The target is a STAS domain-containing protein from Rhodovulum: MSAESQLELDVRDHAWLENPKDTIRAVLESAPGSVSIAAEEAKAPSAHDAQLLLALRRHVESQGGTFTVSDPSPAFCEGLSLLGLHDPILGTEVVQQ

The starting nanobody (VHH), numbered sequentially along its chain: EVQLVESGGGLVQPGGSLTLSCAASGFLISDNEMAWYRQAPGKKRELVAGIMVYNLKAYMDSVKGRFTISRDNAKNSVYLQMNSLRAEDTAVYYCATREKVGGETYLVWGQGTLVTVSS

All structures and binding outcomes here are computed predictions, and none comes from an assay.

The first candidate, Leu56Gly, looked like a far worse binder than the starting design in the predictions. Leu56, in the binder's CDR2, had nestled against the target's Leu7, Leu9, Thr23, Ala26 and Val27, a largely hydrophobic patch where a strand meets a helix. With glycine, no reliable binding arrangement emerged, probably because no side chain was left to cover that patch. The starting design remained the current lead.

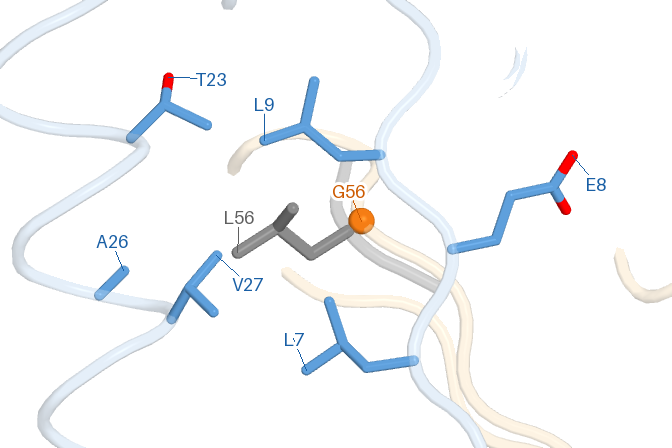
Leu56Gly overlaid on the earlier pose near target Leu7, Leu9, Thr23 and Val27, with the old side chain in gray, the new residue in orange and target residues in blue. Dashes in these pictures mark polar contacts in a single prediction; a bond that most other predictions lack is treated as absent in the text.

For Met52Leu/Glu104Ser, predicted affinity rose relative to the current lead. Met52 in CDR2 had rested against target Leu7, whereas leucine only grazed target Met1, Leu7 and Ser30. Position 104 in CDR3 had no lasting contact before or after. The contacts did not explain the gain, and neither mutation could be credited alone. Both were carried forward.

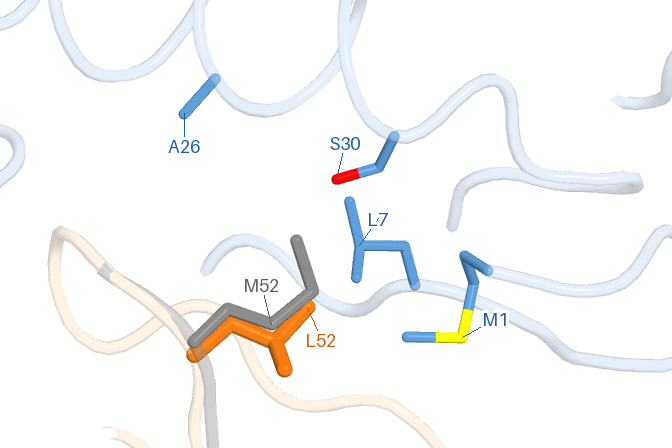
Met52Leu beside target Met1, Leu7, Ala26 and Ser30.

The binder bearing Tyr54His/Leu56Lys/Tyr59His was predicted to engage the target far less tightly than the current lead. In CDR2, Tyr54 had lain across target Ala15, Asn19, Asp22, Thr23 and Ala26, while Tyr59 had shared a backbone hydrogen bond with target Gln6. The candidate could not be placed with confidence. A charged lysine facing the hydrophobic patch was a plausible cause, though either histidine could have contributed.

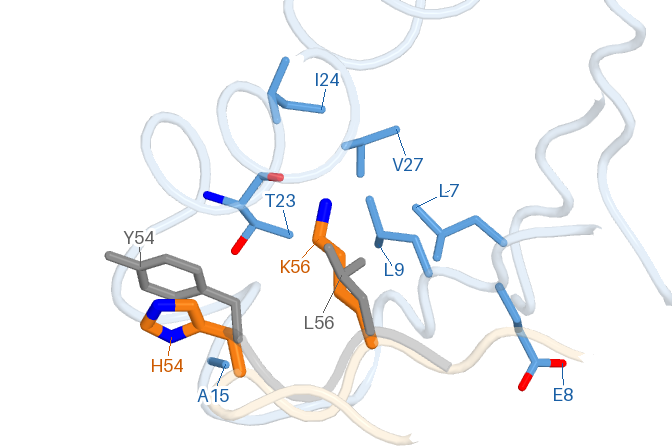
Leu56Lys and Tyr54His overlaid on the earlier pose, with target Leu7, Leu9, Ala15, Thr23 and Val27.

Here's what Tyr54Leu/Leu56Pro did to this binder: it sharply lowered predicted affinity. No convincing complex formed, even though both replacements were nonpolar. Shape may have mattered, since leucine lacks tyrosine's flat ring, and proline constrains the backbone without reaching as far as Leu56 had.

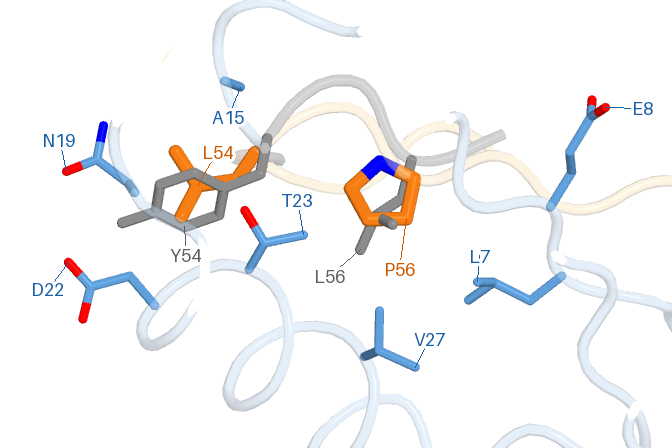
Tyr54Leu/Leu56Pro with target Leu7, Ala15, Asp22, Thr23 and Val27.

Ser30Glu/Val53Lys/Arg98Glu was expected to bind more tightly than the current lead. Val53 in CDR2 had brushed target Ala26, and lysine gave up even that. Binder positions 30 in CDR1 and 98 in CDR3 made no persistent contact in either form, so direct contacts offered no explanation. All three mutations went into the current lead.

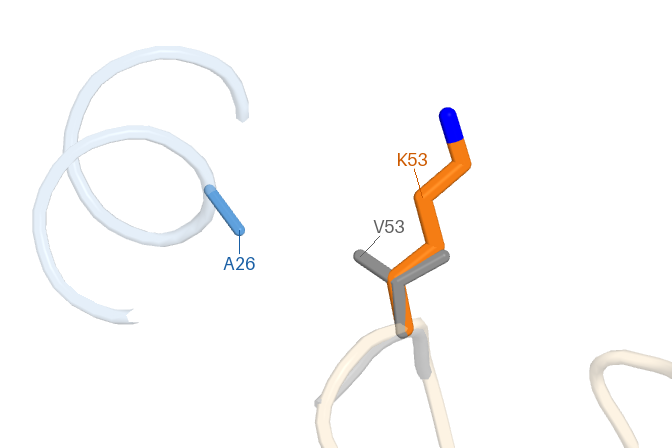
Val53Lys near target Ala26.

Asn55Tyr/Lys57Phe looked like a much worse binder than the current lead when modelled. In CDR2, Asn55 had sat against target Asp13 and hydrogen-bonded to it, while the backbone of Lys57 had paired with that of target Glu8. With two bulky aromatics there, no dependable pose was found. Losing the compact polar partner for Asp13 was one possible reason.

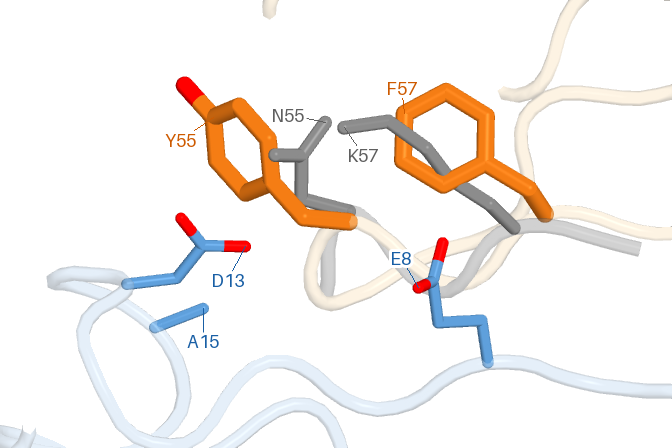
Asn55Tyr/Lys57Phe with target Glu8, Asp13 and Ala15.

For Lys57Asn/Ala58Asn, computed affinity fell far below that of the current lead. Asn57 kept the backbone bond to target Glu8. Ala58, also in CDR2, had only skimmed target Gln6 and Leu7, whereas Asn58 touched target Met1 and hydrogen-bonded to Ser5. These contacts did not account for the loss, although asparagine's poor fit to extended strands might have.

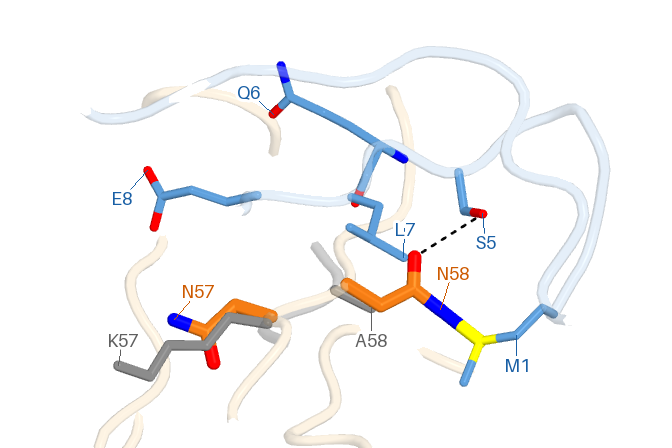
Lys57Asn/Ala58Asn alongside target Met1 and Ser5 through Glu8.

The binder bearing Leu56Glu was predicted to hold the target far more weakly than the current lead. Leucine's contacts with the patch around target Leu7, Leu9 and Val27 gave way to an uncertain pose. Burying a carboxylate among those side chains would probably cost its hydration and return little.

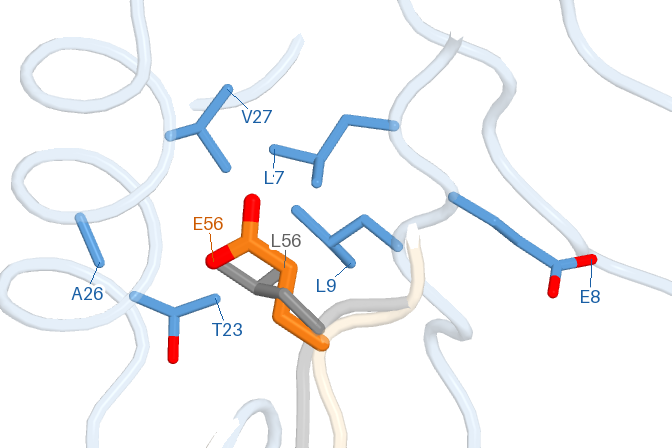
Leu56Glu superimposed on the earlier pose, with target Leu7, Leu9, Thr23, Ala26 and Val27.

Here's what Asn55Pro did: it cut predicted affinity steeply, and left no trustworthy pose. Proline cannot donate a hydrogen bond to target Asp13 as asparagine can, and its ring may also have distorted the backbone between binder Tyr54 and Leu56.

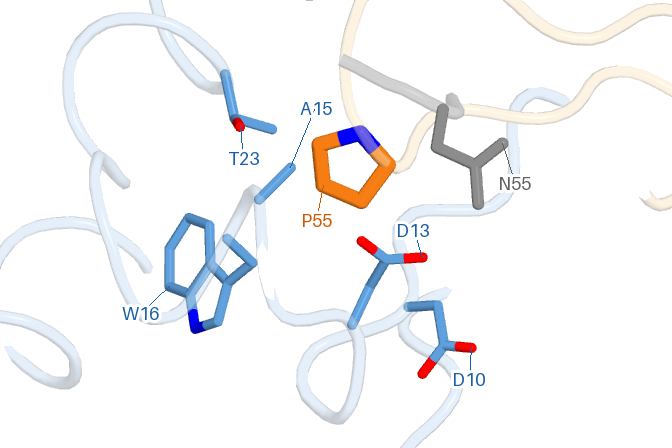
Asn55Pro with target Asp10, Asp13, Ala15 and Trp16.

Asn55Tyr/Leu56Ser was expected to bind far less tightly than the current lead. It replaced both the partner of target Asp13 and the leucine covering the hydrophobic patch, and its placement was unresolved. Serine was probably too small and polar for that patch, but its effect could not be separated from the tyrosine's.

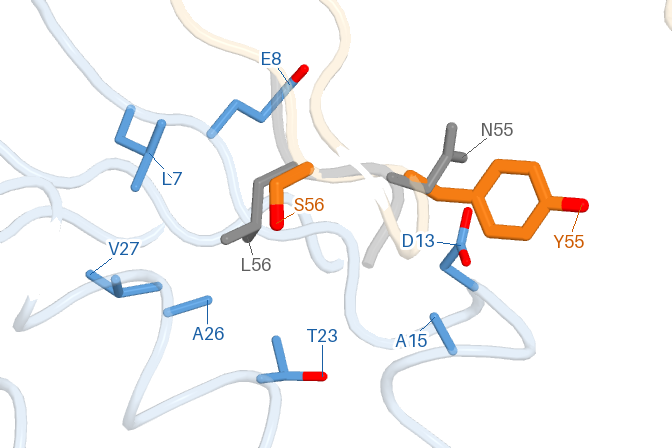
Asn55Tyr/Leu56Ser overlaid on the earlier pose, with target Leu7, Asp13, Thr23 and Val27.

Leu56Gln looked like a far poorer binder than the current lead in the predictions. Glutamine is uncharged and roughly leucine's size, yet it gave no reliable complex either. That suggested the patch around target Leu7 and Val27 needed nonpolar character as well as bulk.

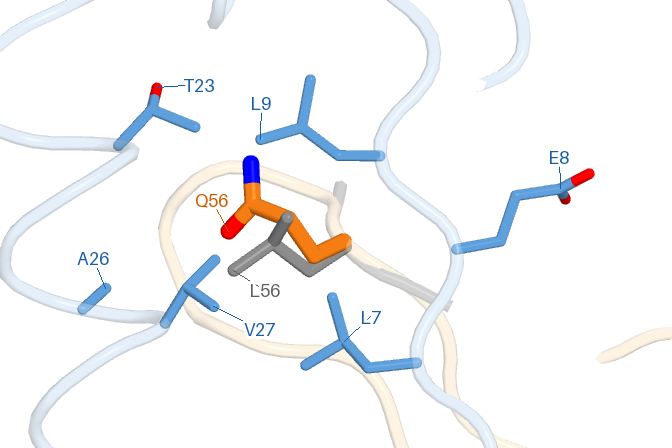
Leu56Gln with target Leu7, Leu9, Thr23, Ala26 and Val27.

For Ile29Leu/Gly103Asp/Leu107Asp, predicted affinity stayed about level with the current lead. Position 29 in CDR1 and positions 103 and 107 in CDR3 had no sustained target contact before or after, consistent with the neutral result. The mutations were not kept.

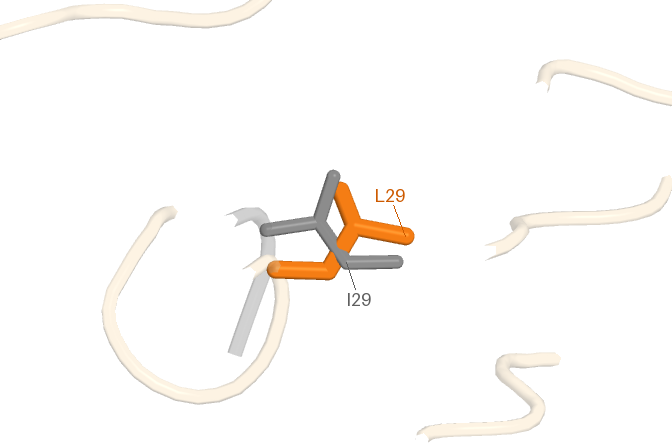
Ile29Leu, with no target residue close enough to be drawn.

The binder bearing Lys57Asn alone was modelled as engaging the target less tightly than the current lead. Its backbone bond to target Glu8 survived, so the cost may have come from asparagine's weaker preference for strand geometry. The drop was smaller than with Lys57Asn/Ala58Asn, implying that Asn58 had done additional harm.

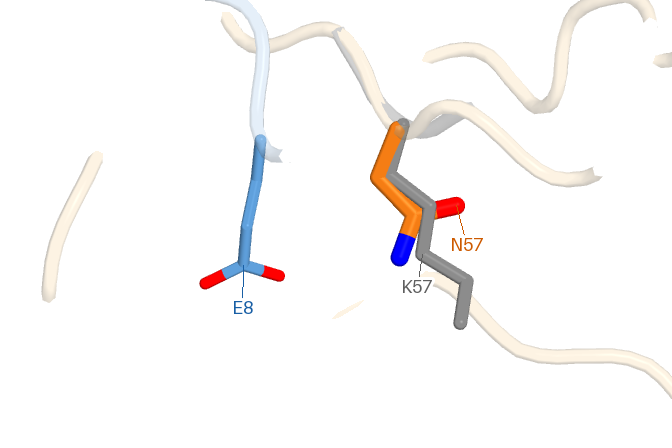
Lys57Asn beside target Glu8.

Here's what Tyr54Phe did: it left predicted affinity essentially unchanged. Phenylalanine still lay against target Ala15, Asp22, Thr23 and Ala26, losing only Asn19. The ring therefore seemed to do the work, with the hydroxyl dispensable. The current lead kept its tyrosine.

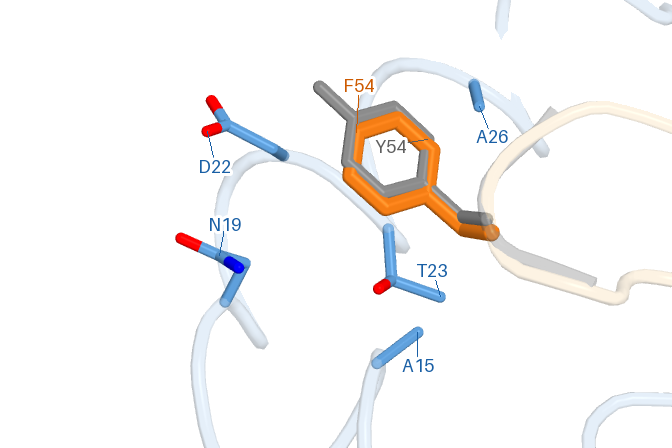
Tyr54Phe with target Ala15, Asn19, Asp22, Thr23 and Ala26.

Lys57Leu was expected to bind about as well as the current lead. Leucine preserved the backbone bond to target Glu8 and also leaned against that residue, with no evident benefit. A positive charge at position 57 thus appeared unnecessary despite the nearby glutamate. Lysine stayed.

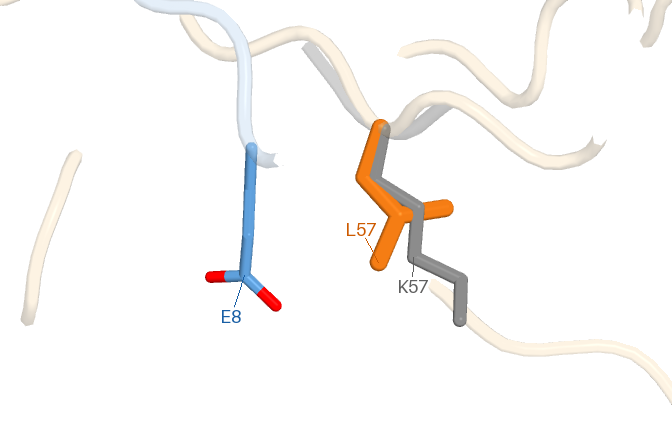
Lys57Leu beside target Glu8.

Tyr54Arg/Lys57Ile looked like a far worse binder than the current lead when modelled, and had no well-defined pose. Isoleucine generally suits strands and leucine had been tolerated at 57, so the likelier culprit was a flexible, charged arginine replacing the ring against target Thr23 and Ala26. Neither mutation was tested alone.

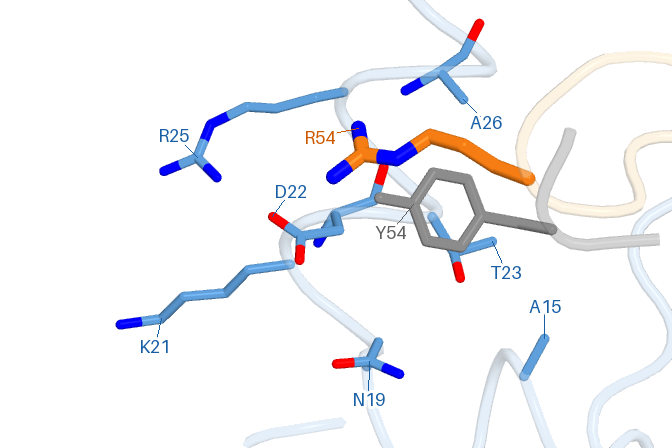
Tyr54Arg superimposed on the earlier pose, with target Ala15, Asn19, Asp22, Thr23 and Ala26.

For Tyr54Thr/Asn55Glu, computed affinity fell sharply relative to the current lead. No credible binding arrangement remained. Threonine probably covered too little of the helical surface that tyrosine had occupied, and glutamate may have been repelled by target Asp13.

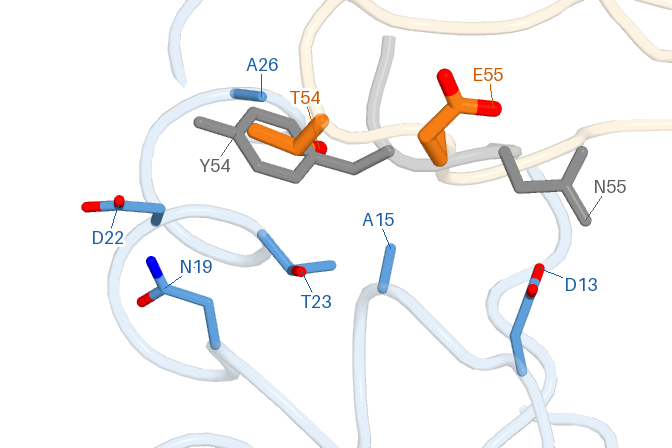
Tyr54Thr/Asn55Glu with target Asp13, Ala15, Asp22, Thr23 and Ala26.

The binder bearing Ala58Tyr was predicted to engage the target less tightly than the current lead. Tyrosine traded alanine's light contacts with target Gln6 and Leu7 for packing against Ser5, while binder Tyr54 lost touch with target Asn19. The ring may have been too bulky or rigid to settle beside Leu7.

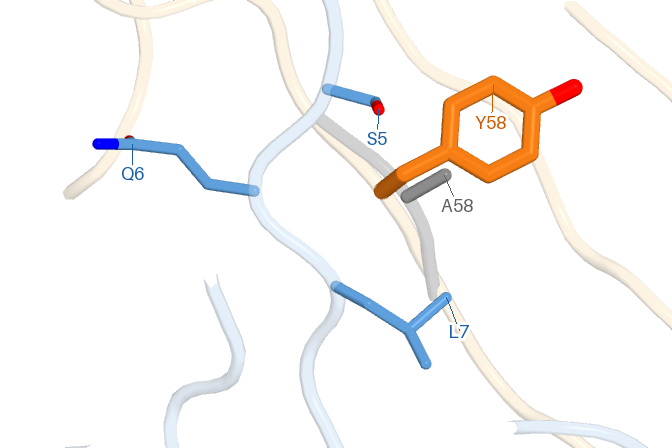
Ala58Tyr with target Ser5, Gln6 and Leu7.

Here's what Ala58Leu did: it raised predicted affinity. Where alanine had only skimmed the target strand, leucine fitted against both Ser5 and Leu7, and binder framework residue Met60 gained contact with target Glu4. An aliphatic side chain plausibly suited Leu7 better than an amide or an aromatic ring had. This candidate became the current lead.

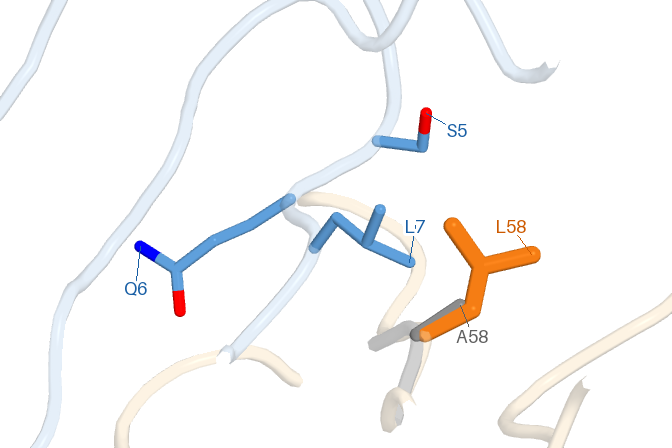
Ala58Leu with target Ser5, Gln6 and Leu7.

The best design overall carried Ser30Glu/Met52Leu/Val53Lys/Ala58Leu/Arg98Glu/Glu104Ser. It had a confidently modelled interface and was predicted to bind far better than the starting nanobody.

Its sequence: EVQLVESGGGLVQPGGSLTLSCAASGFLIEDNEMAWYRQAPGKKRELVAGILKYNLKLYMDSVKGRFTISRDNAKNSVYLQMNSLRAEDTAVYYCATEEKVGGSTYLVWGQGTLVTVSS

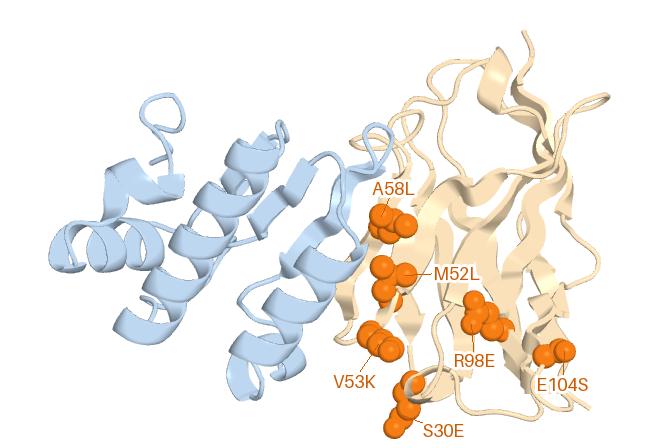
The final complex, with the target in pale blue, the binder in pale orange and side chains that differ from the start as orange spheres.

Against this target, the predictions favored an interface carried by CDR2 and the adjoining framework. Binder Lys57, Tyr59 and Asp61 made backbone hydrogen bonds to target Glu8, Gln6 and Glu4 respectively, supported by binder Met60 and Lys64. The preferred side chains were an aromatic ring at 54 (tyrosine or phenylalanine) for the helical surface, asparagine at 55 for target Asp13, leucine at 56 for the hydrophobic patch, and leucine at 58 for target Ser5 and Leu7. Position 57 accepted lysine or leucine. The other retained mutations helped as groups, for reasons the contacts did not reveal.

The predictions disfavored glycine, polar or charged residues at 56, proline at 55, asparagine at 57, and tyrosine or probably asparagine at 58. Every candidate without tyrosine or phenylalanine at 54 also fared badly, though each carried other mutations too.